# Reading a nanobody interface on an excisionase-family protein

The target is a DNA binding domain-containing protein of the excisionase family, from Geodermatophilus. Its site is largely helical, with hydrophobic residues bordered by polar and charged ones.

Target sequence: MSSNTTTPSAAATLTRWLREREAAEVTGFASGTLRQWRHHGRGPAFHRVGRTVLYDRAELHRFVMAGRVEMAIAT

Starting nanobody: QVQLVESGGGSVQAGGSLRLSCAASGSTLSTYPVGWFRQAPGKEREGVAALFPSVGDTYYADSVKGRFTVSLDNAKNTVYLQMNSLKPEDTALYYCAAIRATRGGGGGLRLKPYWGQGTQVTVSA

In silico complex, binder last:
């Protein structure tokens, strides 16, 4: 059995709604980067359902390609 | 430091095709999202297409979906943009960028594109 510790999760490959870890896999950004962006009102759009944060895969793509989109808290 | 050089631009009549190349040196493109952007005179630069190499996702702006295809050749460290069914509205200076998140001094993390110099695409009616 080949060991491959860097293979993206099935959720990161197949699903529209992504938790932080899968969003990090999709974008190549660190999970901590996404978390800090949320904290400071920056980064890709996300949805909070109870205590759960979800990213729309398409919104992640749009965020990276907008080039200059910042969340409302930026100074 | 990554350096990017775009090529393959030119003039073509509507309905024609062009293939743009974005060759990188100094770092591999398979690590970051790599995007194609364009800027027409008097307009802001807009994202056109991208490759997210970690899972293989692609992105296309609605205006180009179905007509443009992005791909990566790892051996040549080059990203391509195949542009088919070109329209006059596609006329612009086209840039590629490798896109990273970088800490700013006082503002936290933000996107940091590493831009090339651009290649002109002109589509006549």
């Amino acid at each position: 059995m080949s060991s491959n510790t860097t293979t993206p999760s099935a959720a990161a490959t197949l699903t529209r709604w992504l938790r932080e870890r899968e969003a990090a896999e999709v974008t190549g950004f660190a999970s901590g980067t996404l978390r800090q962006w949320r904290h400071h009102g920056r980064g890709p759009a996300f949805h909070r359902v109870g205590r759960t944060v979800l990213y729309d895969r398409a919104e992640l793509h749009r965020f990276v390609m907008a080039g200059r989109v910042e969340m409302a808290i930026a100074t | 430091q990554v350096q990017l050089v775009e090529s393959g631009g030119g003039s073509v009549q509507a309905g024609g095709s062009l293939r743009l190349s974005c060759a990188a040196s100094g770092s591999t493109l398979s690590t970051y999202p790599v995007g194609w952007f364009r800027q027409a005179p008097g307009k802001e630069r807009e994202g056109v297409a991208a490759l997210f190499p970690s899972v293989g996702d692609t992105y296309y702006a609605d205006s180009v979906k179905g007509r443009f295809t992005v791909s990566l050749d790892n051996a040549k460290n080059t990203v391509y943009l195949q542009m088919n069914s070109l329209k006059p509205e596609d006329t612009a200076l086209y840039y590629c960028a490798a896109i990273r998140a970088t800490r700013g001094g006082g503002g936290g993390l933000r996107l940091k594109p590493y831009w090339g110099q651009g290649t002109q695409v002109t589509v006549s009616a």

Numbering is sequential along each chain, without an antibody scheme. All structures and binding outcomes here are computed, and none is measured.

At the start, the binder's CDR2 loop lies against target His61, Val64 and Met65, while CDR3 covers target Phe29, Trp37 and Phe63. Each variant is built on and compared with the reference, the best design so far.

## P33N + L109P

What happens when a proline leaves CDR1 and another enters CDR3?

Prediction: The pair is strongly disfavored by the calculation. Originally, binder Pro33 touches target Val64, and binder Leu109 rests on target Thr33, Gln36 and Trp37. The variant has no reliable pose, so contacts cannot tell us which replacement matters.

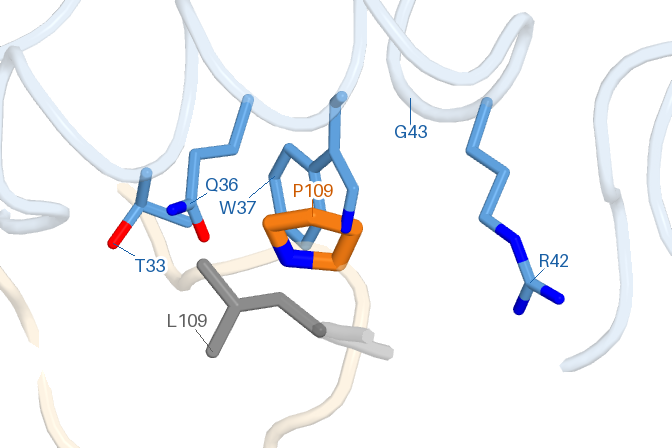
L109P is overlaid on the earlier pose near target Thr33, Gln36 and Trp37, with the old side chain gray, the new one orange and target residues blue. These views use one predicted model apiece and draw its polar contacts as dashes; the text counts only contacts that most of the models share.

## S54Y + Y59F

How does CDR2 fare with one aromatic ring added and another stripped of its hydroxyl?

Prediction: The calculation is indifferent, and the reference stays. Binder Tyr54 trades serine's hydrogen bond to the target Glu25 backbone for one to target Thr6, and leans on target Pro8 and Glu25. Binder Phe59 still covers target His61 and Met65, suggesting that the ring suffices there.

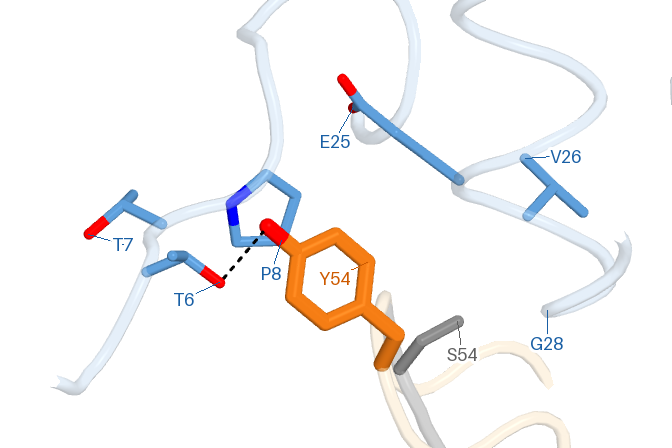
S54Y is shown with target Thr6, Pro8 and Glu25.

## G104D + G108E

What if two CDR3 glycines become acidic?

Prediction: This variant is favored by the calculation and becomes the reference. Neither glycine holds a steady contact, nor does the new Asp104, but binder Glu108 forms a salt bridge with target Arg42. Binder Tyr32 and Pro33 also settle against target Phe29. Charge pairing is a plausible explanation, although losing two flexible glycines may contribute.

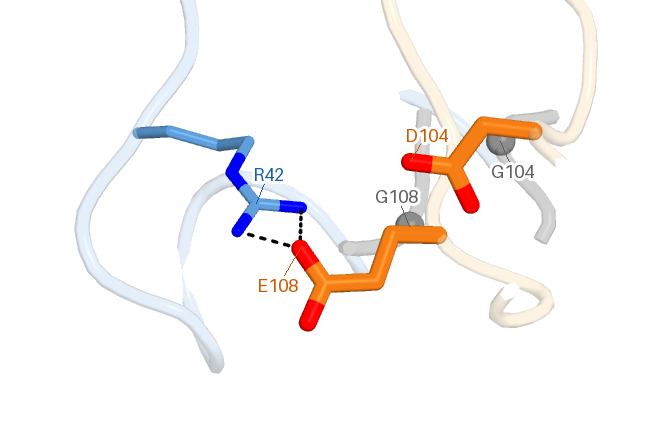
G104D and G108E are shown with target Arg42.

## D57M + E108K

Suppose a CDR2 acid turns hydrophobic and a CDR3 acid turns basic. What follows?

Prediction: Heavily disfavored by the calculation, the variant yields no dependable pose. In the reference, binder Asp57 pairs with target Arg57 and hydrogen-bonds to target His61. Methionine cannot supply that charge, and Lys108 would presumably repel target Arg42. Either change could be responsible.

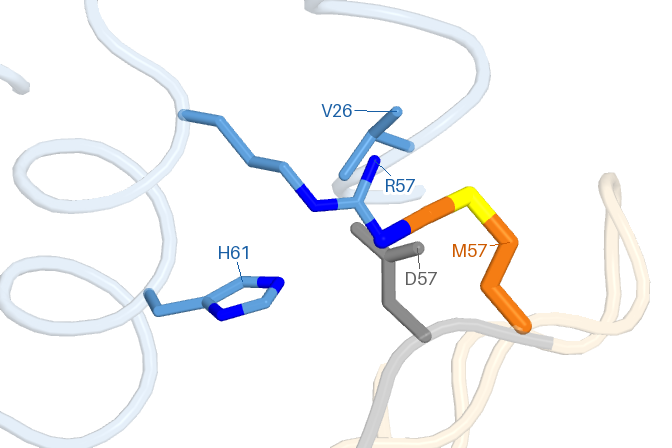
D57M is shown with target Val26, Arg57 and His61.

## E108W + R110I

What comes of exchanging two CDR3 charges for hydrophobic side chains?

Prediction: The exchange is disfavored by the calculation. Binder Trp108 finds no lasting contact to replace the salt bridge with target Arg42, and CDR1 loses its packing on target Phe29. Binder Ile110 removes a positive charge near Arg42 and only grazes target Val69, apparently too little compensation.

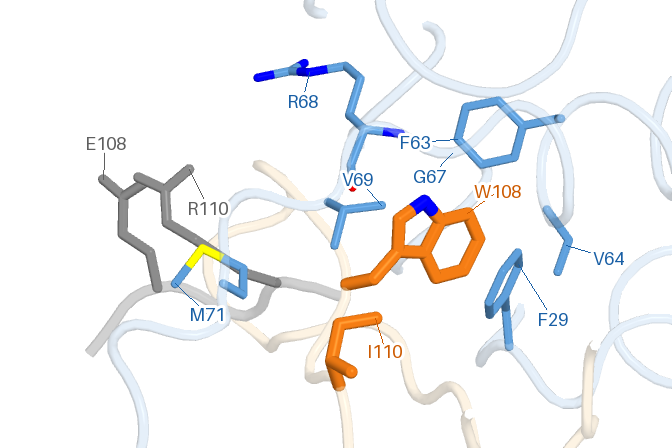
E108W and R110I appear near target Val69, with the old binder overlaid on the new pose.

## L109P + P113Y

What if CDR3 gains one proline and swaps another for tyrosine?

Prediction: Both replacements are carried forward, since the pair is favored by the calculation. Binder Pro109 preserves leucine's packing on target Thr33, Gln36 and Trp37, and its backbone hydrogen bond to Trp37. Binder Tyr113 hydrogen-bonds to the target Val64 backbone, where Pro113 simply touches target Val69. Binder Ser54 gains a bond to the target Val26 backbone, while binder Arg103 loses one to target Gln36. Proline at 109 is thus acceptable here, though its own contribution is unknown.

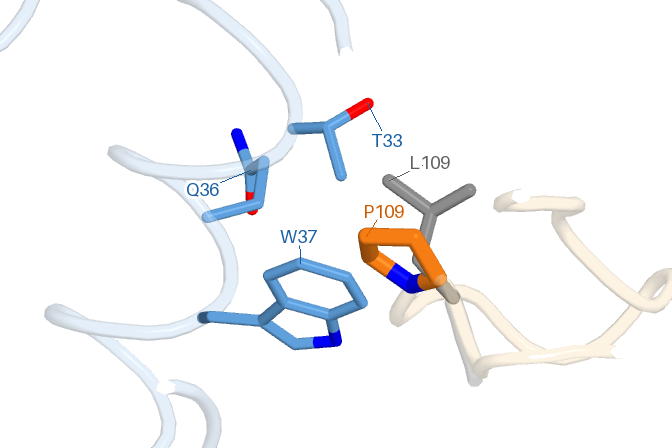
L109P is shown with target Thr33, Gln36 and Trp37.

## P109I + R110N

How do a branched hydrophobe and a neutral amide fare side by side in CDR3?

Prediction: They are neither favored nor disfavored, leaving the reference in place. Binder Ile109 reproduces proline's contacts, so this surface seems to accept several aliphatic shapes. Binder Asn110 hydrogen-bonds to target Arg42, whereas Arg110 only brushes target Trp37. Meanwhile, binder Glu108 stops packing against target His40 and Arg42, perhaps offsetting the new bond.

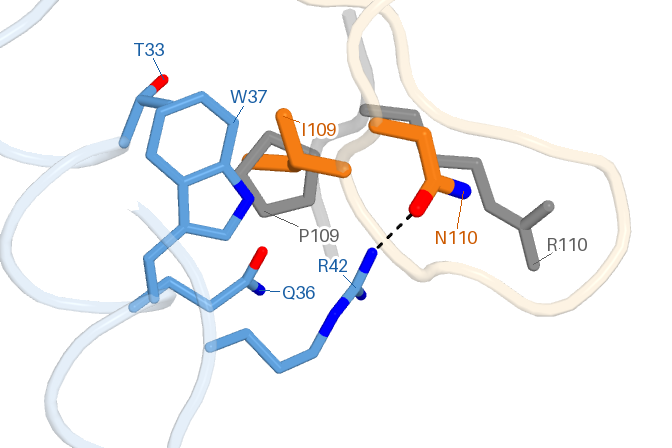
P109I and R110N are shown with target Thr33, Gln36, Trp37 and Arg42.

## P33N + V55T

What happens when small polar residues replace nonpolar ones in CDR1 and CDR2?

Prediction: Favored by the calculation, this variant becomes the reference. Binder Asn33 exchanges proline's packing on target Thr27, Phe29 and Val64 for a hydrogen bond to the Thr27 backbone. Binder Thr55 keeps valine's contact with target Val26 but leaves target Pro8 and Ala12 for Glu25. Binder Arg103 regains its bond to target Gln36. Exposed backbone may suit these polar groups. The design now contains both replacements from the first variant, so their effect evidently depends on context.

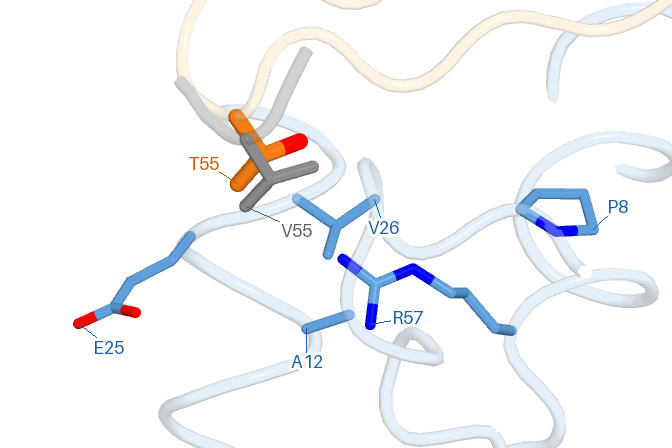
V55T is shown with target Pro8, Ala12, Glu25 and Val26.

## F52Q + R103T

What if a CDR2 phenylalanine and a CDR3 arginine both become neutral polar residues?

Prediction: The result is sharply disfavored by the calculation, and no credible pose emerges. Glutamine removes the binder ring lying on target His61 and Val64, and threonine may be too short to reach target Gln36. The ring is the likelier loss, since an earlier reference advances without the Arg103 bond.

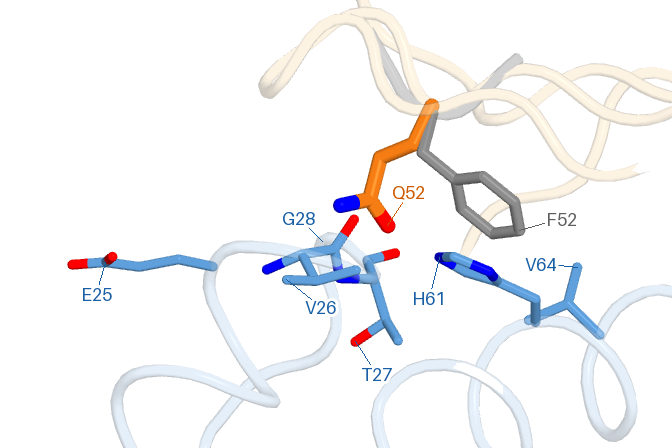
F52Q is overlaid on the earlier pose near target His61 and Val64.

## G35H + P109R

How does the binder respond to larger polar side chains in CDR1 and CDR3?

Prediction: This combination is strongly disfavored by the calculation and leaves the pose uncertain. Binder Gly35 just skims target Met65, so histidine may lack room. Arg109 would bring a long, charged chain to the surface around target Trp37 that proline covers. The two effects cannot be separated.

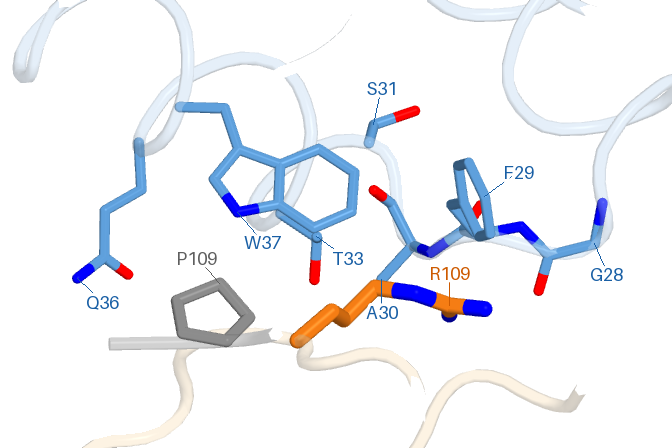
P109R is overlaid on the earlier pose near target Thr33, Gln36 and Trp37.

## G107S + P109L

What if CDR3 gains a serine and returns to its original leucine?

Prediction: The variant is disfavored by the calculation. Binder Ser107 keeps glycine's backbone bond to target Gln36, but the pose moves. Binder Leu109 retains its backbone bond to target Trp37 yet packs only against target Thr33, and binder Arg103 releases Gln36. Since leucine fits in the starting design, altered loop shape is a likelier cause than unsuitable chemistry.

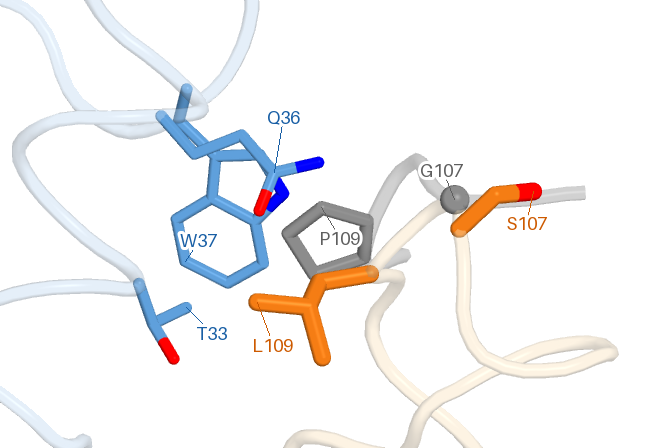
G107S and P109L are shown with target Thr33, Gln36 and Trp37.

## F52L + D57Y

What happens when CDR2 loses a ring at one position and gains one at another?

Prediction: The pair is heavily disfavored by the calculation. In a shifted pose, binder Leu52 lies on target Val26, Thr27 and Gly28, away from His61 and Val64. Binder Tyr57 hydrogen-bonds to target Arg57 and His61 but cannot form aspartate's salt bridge. Binder Ser54 loses both backbone partners, and binder Ala50 leaves target Met65. The new contacts apparently cannot replace the old arrangement.

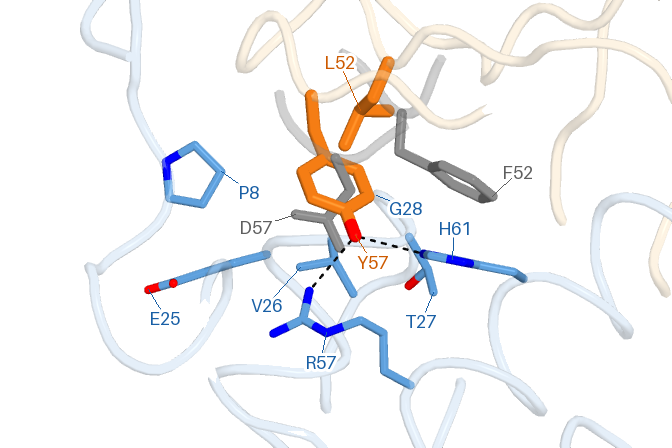
F52L and D57Y are shown with target Val26, Thr27, Gly28, Arg57 and His61.

## D104N + L111Y

What follows when a CDR3 acid is neutralized and a leucine becomes tyrosine?

Prediction: Together they are strongly disfavored by the calculation. Binder position 104 still has no steady partner. Binder Tyr111 keeps leucine's contacts with target Phe29 and Phe63, but leaves Trp37 for Val64 and bonds to the target Thr27 backbone. The pose shifts, and binder Asn33 loses its own bond to that residue. Tyrosine may be too bulky or polar for this aromatic patch.

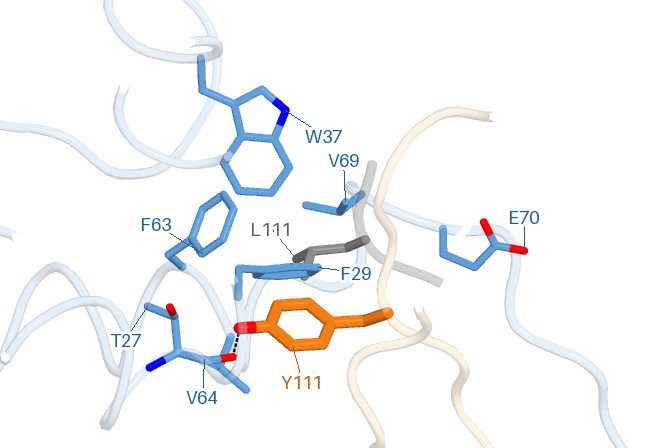
L111Y is shown with target Thr27, Phe29, Trp37, Phe63 and Val64.

## F52H + S54N

How does CDR2 fare with a polar ring and an amide?

Prediction: Sharply disfavored by the calculation, this variant has no trustworthy pose. Histidine offers less hydrophobic surface than binder Phe52 for covering target His61 and Val64. Asparagine may also disturb the bonds from binder Ser54 to the target Glu25 and Val26 backbone, although position 54 tolerates tyrosine in an earlier variant.

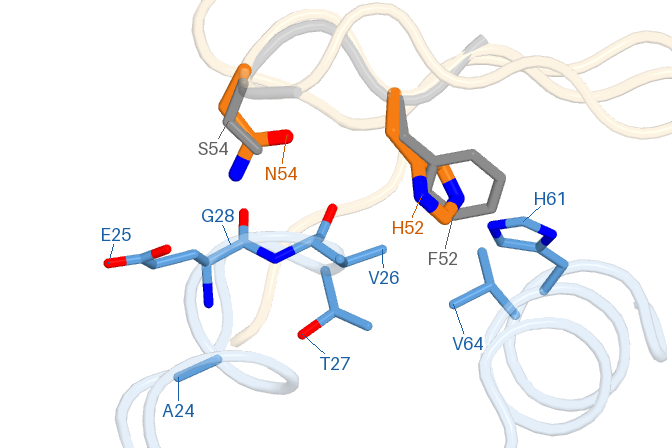
F52H and S54N are overlaid on the earlier pose near target Glu25, Val26, His61 and Val64.

## A50V + Y113F

What if a CDR2 alanine grows and a CDR3 tyrosine loses its hydroxyl?

Prediction: The calculation shows no real preference, so the reference stands. Binder Val50 touches target Met65 as alanine does. Binder Phe113 stays on target Gly67 without the bond to the Val64 backbone. As the pose adjusts, binder Tyr59 gains a bond to target Arg62 and binder Leu111 leaves target Trp37. Gains and losses may balance.

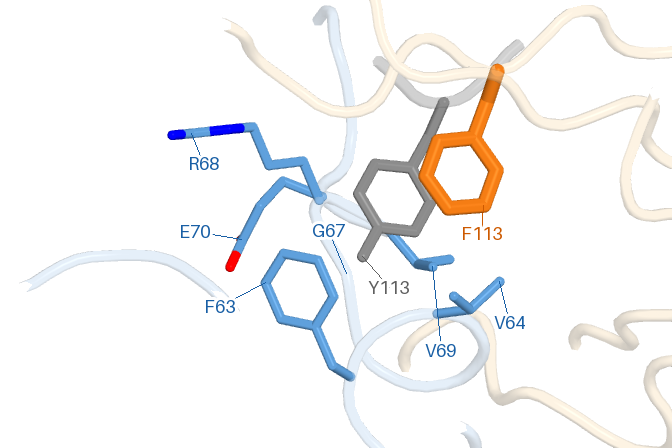
Y113F is shown with target Val64 and Gly67.

## D57Y + Y113E

What happens when CDR2 trades an acid for tyrosine and CDR3 does the reverse?

Prediction: The trade is strongly disfavored by the calculation, with no convincing pose. Binder position 57 again loses the charge that complements target Arg57. Glu113 also removes the ring over target Gly67 and cannot donate a hydrogen bond to the target Val64 backbone, so it may add to the cost.

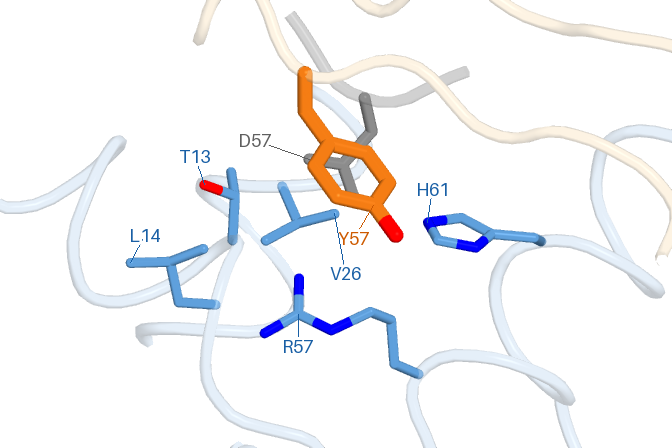
D57Y is shown with target Val26, Arg57 and His61.

## D57I + P109Q

What about a hydrophobe in CDR2 and an amide in CDR3?

Prediction: This variant is heavily disfavored by the calculation and cannot be placed reliably. Isoleucine offers neither aspartate's salt bridge to target Arg57 nor its hydrogen bond to target His61. Glutamine brings polarity to the surface around target Trp37. Both could plausibly weaken the modelled interface.

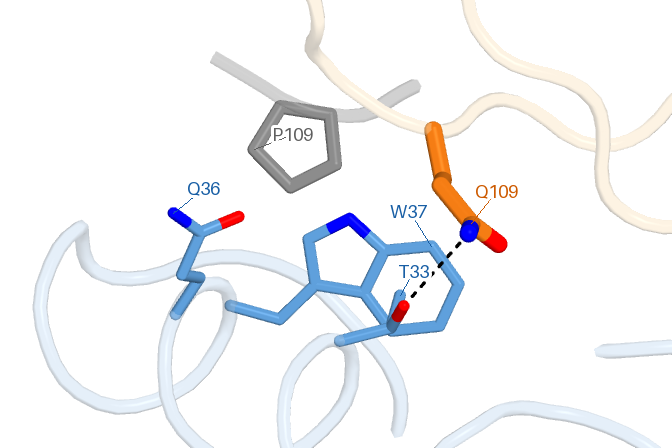
P109Q is shown with target Thr33, Gln36 and Trp37.

## R110L + Y113N

What if CDR3 sheds a positive charge and an aromatic ring?

Prediction: The calculation rates the pair about level with the reference, which is retained. Binder Leu110 removes the like charge beside target Arg42 but makes only glancing contact. Binder Asn113 gives up tyrosine's contacts with target Val64 and Gly67, while binder Glu108 gains a bond to target His40. Either the effects cancel or neither position matters much.

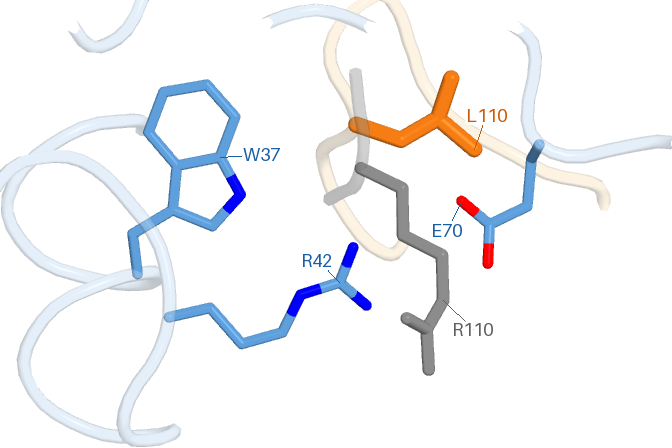
R110L is shown with target Trp37, Arg42 and Glu70.

## The resulting design

The best design carries P33N + V55T + G104D + G108E + L109P + Y113 in place of the original proline (P113Y). It is strongly favored by the calculation over the start, and its predicted interface is confident.

Final sequence: QVQLVESGGGSVQAGGSLRLSCAASGSTLSTYNVGWFRQAPGKEREGVAALFPSTGDTYYADSVKGRFTVSLDNAKNTVYLQMNSLKPEDTALYYCAAIRATRDGGGEPRLKYYWGQGTQVTVSA

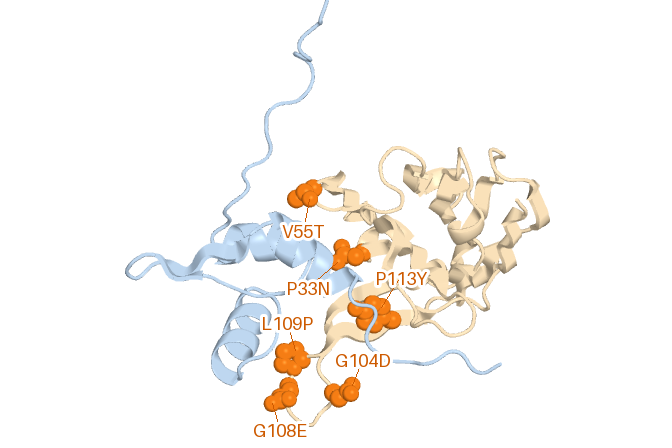
The final complex shows the target in pale blue and the binder in pale orange, with changed side chains as orange spheres.

## What this target wants

Because replacements come in pairs, these preferences are inferences. The predictions favor a hydrophobic center with acids at its edges. Binder Phe52 covers target His61 and Val64, while binder Phe37, Ala50 and a ring at 59 meet target Met65. Binder Leu111 fits target Phe29, Trp37 and Phe63, with an aliphatic residue at 109 alongside, proline in the best design. Binder Asp57 and Glu108 complement target Arg57 and Arg42.

Polar binder residues Asn33, Ser54 and Thr55 suit the target stretch from Glu25 to Thr27. Binder positions 54, 110 and 113 appear more forgiving.

The predictions argue against replacing Phe52, Asp57 or Glu108, enlarging Leu111, or putting a long polar side chain at 109. Extra bulk at Gly35 or Gly107 also deserves caution.